Q: The target is crossover junction endodeoxyribonuclease RuvC from Bradymonadales: MLVLGIDPGSRYTGYGVVRKNGSELVYVASGRINAARAGELSARLPVIYEGIREIIETYTPEQCAVESIFFAKNAMSSLKLGHARGVALLALSMADIPLSEYPPTSIKQAVAGHGHAKKDEVQQMVKLTLKLRGELAEDAADALAVAICHCQFAGFAERLR

The starting minibinder is: SLKEELDEIMRIKKSIGDKIDELFAPLDPSSPKFIKLYIKSKEKNFSIIFKAVQAKIEEAKNQ

All structures and binding effects here are computed predictions, not measurements. Is the binder mutation Ser47Thr likely to hurt the interaction?

A: Yes, it is predicted to weaken it. Ser47, in the binder's second helix, only grazes target Gly113, and the mutant has no reliable binding pose. Threonine's extra methyl group may fit poorly there.

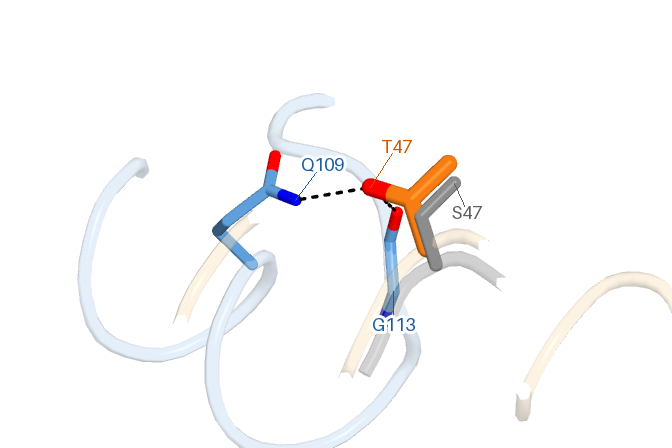
Ser47Thr near target Gln109 and Gly113, with the old side chain gray, the new one orange and target residues blue. In every panel, a dashed line is a polar contact in that particular model; the description keeps to bonds found in a majority of the models.

Q: Could Asp28Glu boost affinity?

A: No, predicted binding falls sharply. Asp28, in the binder's loop, has only marginal contact with target Phe156, yet the longer glutamate leaves the binder's placement uncertain. The contacts don't explain so large an effect.

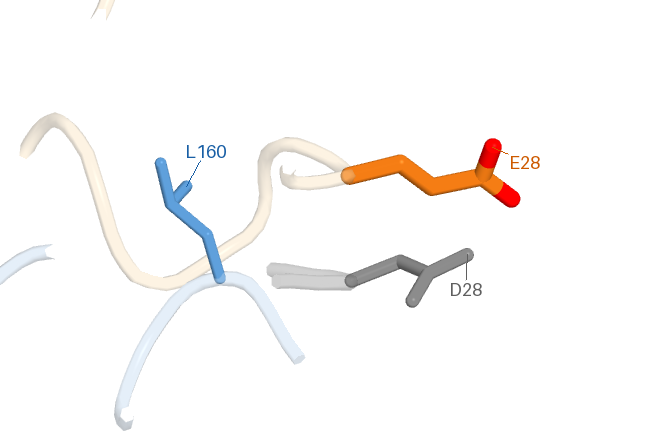
Asp28Glu beside target Leu160.

Q: Assume Pro29Tyr is introduced. Is binding predicted to drop?

A: Yes, it is predicted to drop steeply. This loop proline rests against target Phe156, Arg159 and Leu160, and no convincing complex emerges with tyrosine. Proline's rigid ring may shape the loop to fit that patch.

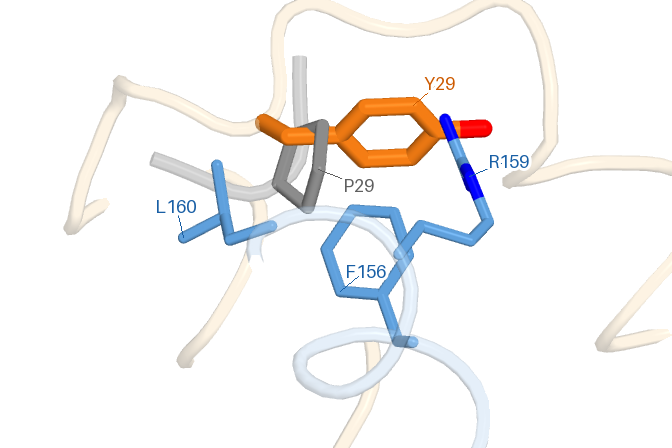
Pro29Tyr overlaid on the parent's pose, with target Phe156, Arg159 and Leu160.

Q: Is Ser30Val likely to hurt the interaction?

A: Yes, a large loss is predicted. Ser30 just brushes target Leu160, and the mutant cannot be placed with confidence. Branched, nonpolar valine may suit the binder's loop less well than a small polar residue.

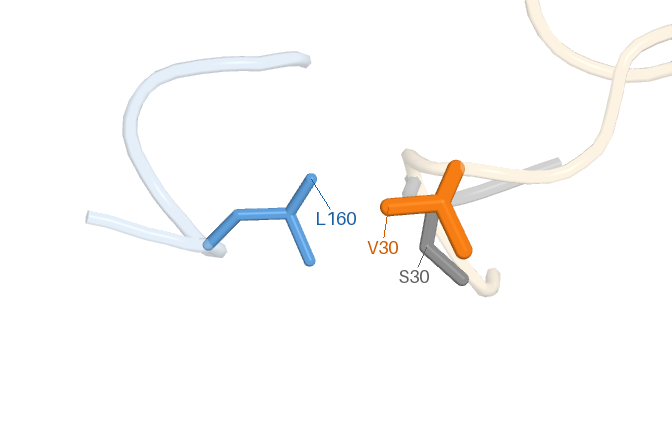
Ser30Val overlaid on the parent's pose, beside target Leu160.

Q: Could Lys3Arg + Ile39Phe + Ile57Val strengthen binding?

A: No, binding is expected to be much weaker. In the parent sequence, Lys3 lies near the similarly charged target Arg133, Ile39 leans on target Phe153, and Ile57 skims target Gln124. The mutant has no dependable pose. Arginine keeps the potentially repulsive charge, but no single mutation can be blamed.

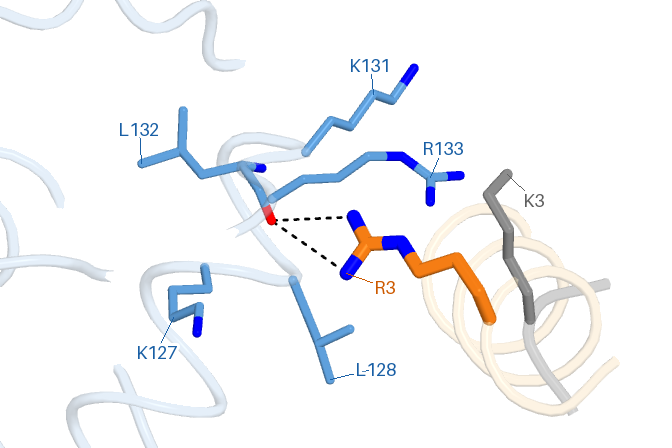
Lys3Arg with target Lys127, Leu128 and Arg133.

Q: With Lys14Asn, is binding predicted to drop?

A: No, it is predicted to rise greatly, and this mutant becomes the parent sequence. Position 14, in the first helix, keeps its backbone hydrogen bond to target Ser23, but now nestles against that serine instead of target Glu24. Binder Asp18 gains backbone-mediated hydrogen bonds with Ser23, and binder Met10 reaches target Met125, although binder Phe24 loses its backbone bond to target Arg159. The shorter, neutral side chain may let the helix settle closer to the target loop.

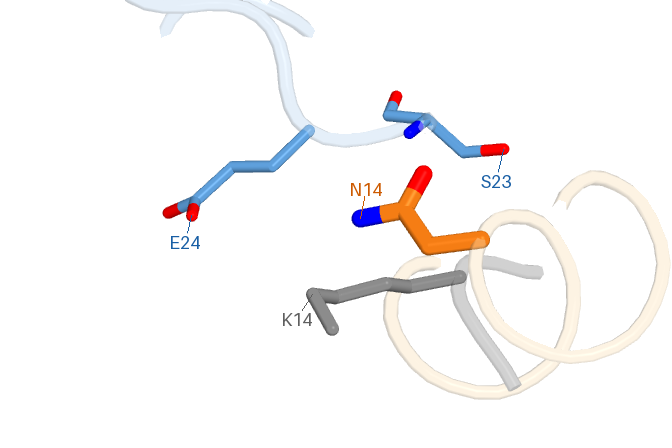
Lys14Asn with target Ser23 and Glu24.

Q: Would Lys3Glu + Lys42Arg + Phe46Asn harm the interaction?

A: No, it is predicted to help, and all three mutations carry forward. Lys3 has no stable partner in the parent sequence, whereas Glu3 forms a salt bridge with target Arg133. In the second helix, Arg42 stays against target Phe153 and touches target Gln152, giving up lysine's hydrogen bond to the Gln152 backbone.

Phe46 lies against target Ala110, Gln152 and Phe153. Its replacement, Asn46, hydrogen-bonds to Gln152 and to the target backbone at Gln109 and Ala110, polar groups well suited to a small amide. Elsewhere, binder Phe24 and Tyr38 gain hydrogen bonds, while binder Gln54 loses its bond to target Gln124. The credit belongs to the combination.

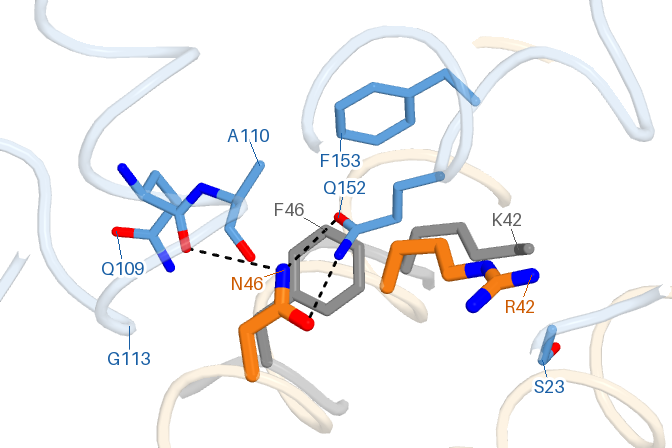
Phe46Asn and Lys42Arg with target Gln109, Ala110, Gln152 and Phe153.

Q: Could Ala25Asp raise affinity?

A: No, predicted affinity falls. Ala25, late in the first helix, bonds through its backbone to target Arg159. Aspartate holds no lasting contact, despite its complementary charge. Binder Pro26 meets target Phe156 while binder Leu27 and Pro29 leave it, which suggests that the loop shifts.

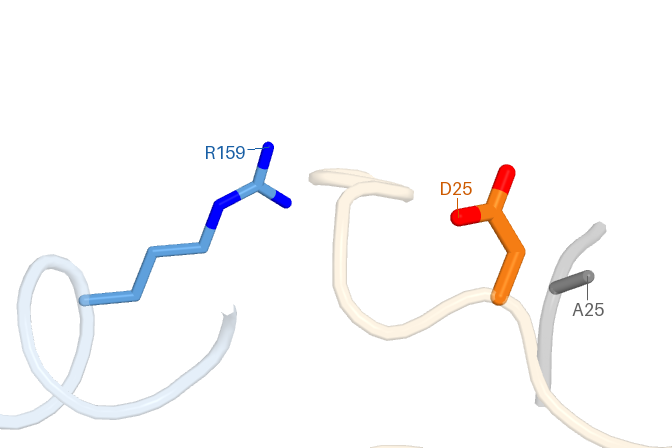
Ala25Asp beside target Arg159.

Q: Suppose Glu3Asp is introduced. Is binding expected to fall?

A: No, it is predicted to stay about level, and the parent sequence keeps Glu3. The shorter aspartate hardly reaches target Arg133, so the salt bridge itself seems to add little. A nearby negative charge may be enough.

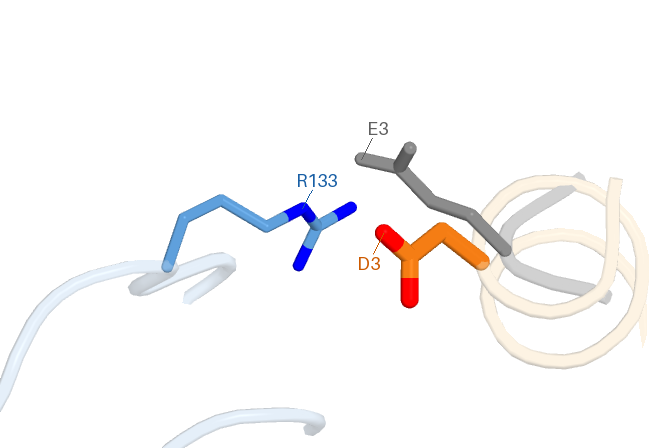
Glu3Asp beside target Arg133.

Q: Is Gly17Tyr likely to weaken the interaction?

A: Yes, the predicted loss is large. Gly17, in the first helix, lightly touches target Ser23. Tyrosine hydrogen-bonds to target Gln152, and binder Arg42 and Gln54 gain bonds too, but binder Asp18 loses its backbone-mediated bonds with Ser23. The bulky ring probably crowds that target loop away.

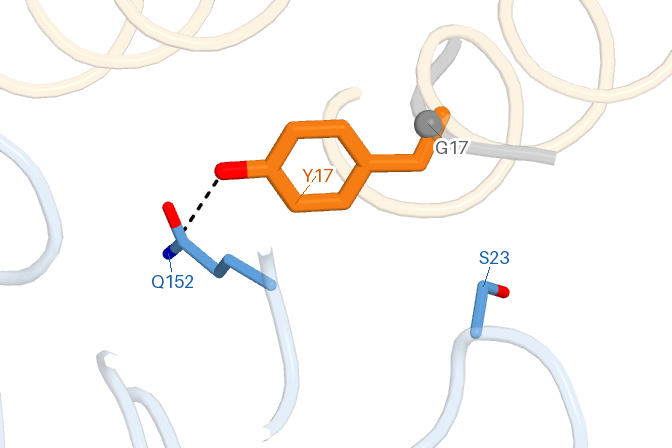
Gly17Tyr with target Ser23 and Gln152.

Q: Could Tyr38Ile + Asn46Gln + Phe50Tyr boost binding?

A: No, modelled binding is far weaker. Tyr38 contacts target Phe153 and Phe156 and bonds to the target backbone at Gln152, whereas isoleucine finds no consistent partner. Gln46 trades asparagine's hydrogen bonds for bonding to the backbone of target Val111. Tyr50 keeps phenylalanine's packing against target Ala112, His114, Glu121 and Met125 and adds a hydrogen bond to Glu121. Binder Phe24 also leaves target Phe156 and Arg159. Lost aromatic packing is a plausible cause, though the mutations' effects can't be separated.

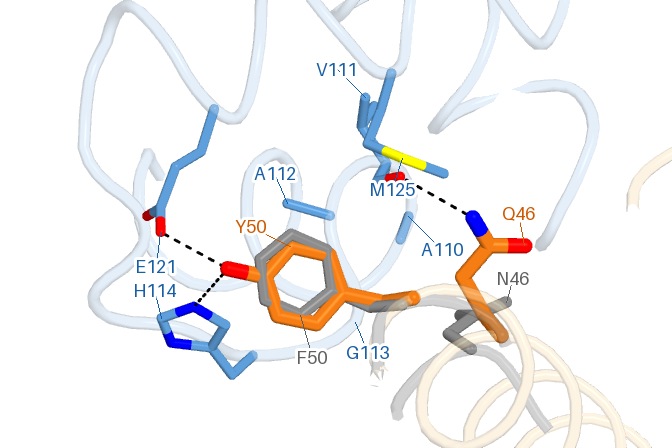
Phe50Tyr and Asn46Gln with target Ala110, Val111, His114, Glu121 and Met125.

Q: Assume Met10Trp + Leu27Asp + Glu43Tyr. Does predicted binding drop?

A: Yes, it is predicted to drop heavily, with no trustworthy pose. In the parent sequence, Met10 sits against target Met125, Leu128 and Thr129, Leu27 against target Phe156, and Glu43 against target Gln109. Added bulk at 10 or 43, or a charge beside Phe156, could each be responsible.

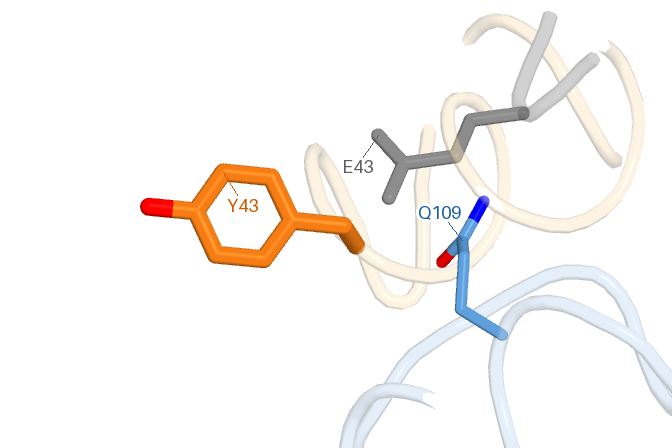
Glu43Tyr overlaid on the parent's pose, beside target Gln109.

Q: Is Glu43Val likely to hurt binding?

A: No, it is predicted to help, and it joins the parent sequence. This second-helix position loses its backbone hydrogen bond to target Gln109, but valine touches both that residue and target Phe153. A compact nonpolar group probably suits the aromatic ring better than a charge does. Binder Ile35 and Ser47 also gain packing against target Ala157 and Gly113 respectively, while binder Tyr38 and Arg42 lose contact with target Gln152.

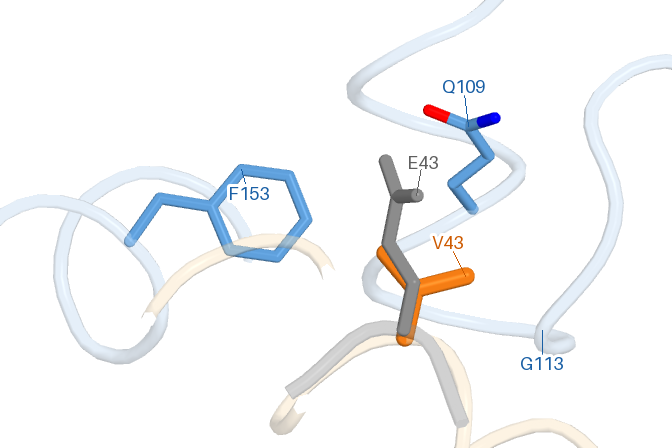
Glu43Val with target Gln109, Gly113 and Phe153.

Q: Could Asn46Trp improve affinity?

A: No, computed affinity is much lower. Tryptophan covers target Ala110, Gln152 and Phe153 and still hydrogen-bonds to Gln152, but loses asparagine's bonds to the target backbone at Gln109 and Ala110. Binder Arg42 lets go of target Ser23 and Phe153, and binder Met10 of target Met125. The large ring seems to unsettle its neighbors.

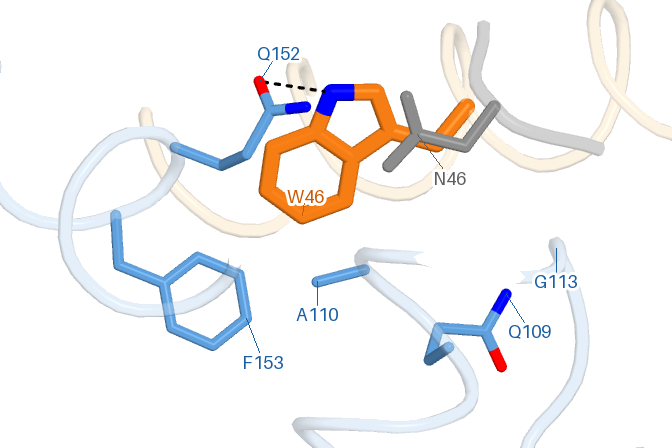
Asn46Trp with target Gln109, Ala110, Gln152 and Phe153.

Q: If Ile39Arg is introduced, is binding predicted to decline?

A: No, it is predicted to stay roughly the same, and Ile39 remains. Either residue lies against target Phe153, so the hydrocarbon portion of arginine can apparently stand in for isoleucine.

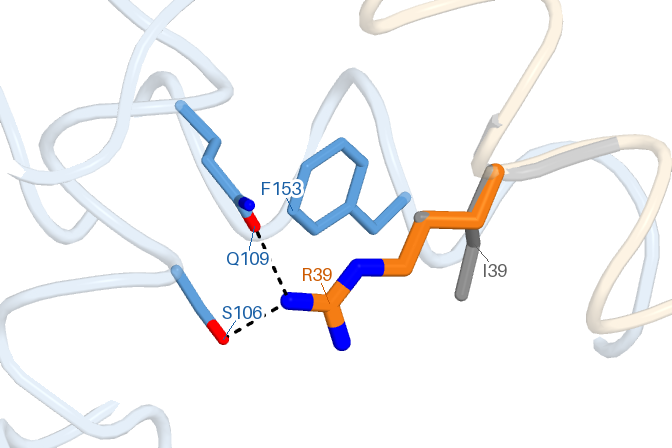
Ile39Arg with target Ser106, Gln109 and Phe153.

Q: Would Phe24Lys + Ser30Gln + Tyr38Asp hurt the interaction?

A: Yes, a severe loss is predicted, and the binder has no well-defined placement. In the parent sequence, Phe24 and Tyr38 both press on target Phe156, Tyr38 also meets target Gly155, and Ser30 has no persistent contact. Replacing the rings with charges probably undermines that hydrophobic cluster, though Ser30Gln may contribute.

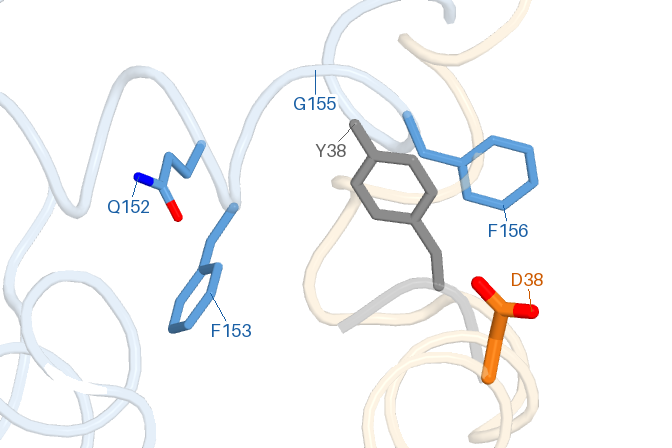
Tyr38Asp overlaid on the parent's pose, with target Gln152, Phe153, Gly155 and Phe156.

Q: Which sequence ranks highest overall?

A: The one carrying Lys3Glu + Lys14Asn + Lys42Arg + Glu43Val + Phe46Asn, which has a confidently modelled interface and far better predicted binding than the start: SLEEELDEIMRIKNSIGDKIDELFAPLDPSSPKFIKLYIKSRVKNNSIIFKAVQAKIEEAKNQ

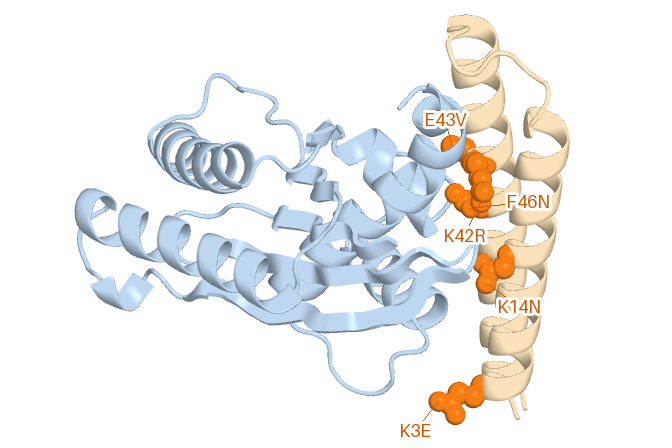
The final complex, with the target pale blue, the binder pale orange and side chains that differ from the start as orange spheres.

Q: What does this target want from a binder?

A: The predictions favor nonpolar packing combined with compact polar side chains. Binder Phe24, Leu27, Pro29, Phe34, Ile35 and Tyr38 surround target Phe156. Target Phe153 takes a small hydrophobic residue at binder position 43, and either isoleucine or arginine at 39. Binder Leu6, Met10, Phe50 and Val53 cover the patch around target Met125 and Leu128, though none is varied alone.

Near target Ser23, the predictions favor binder Asn14, the clearest single gain, alongside Gly17 and the hydrogen-bonding Asp18. The small amide of binder Asn46 suits the target backbone at Gln109 and Ala110, and either acidic residue serves at position 3, opposite target Arg133.

They disfavor bulky rings at binder positions 17 and 46, threonine at 47, aspartate at 25, and combinations that put charges against target Phe156. The binder's Asp28, Pro29 and Ser30 appear best left alone, even where that loop makes little contact.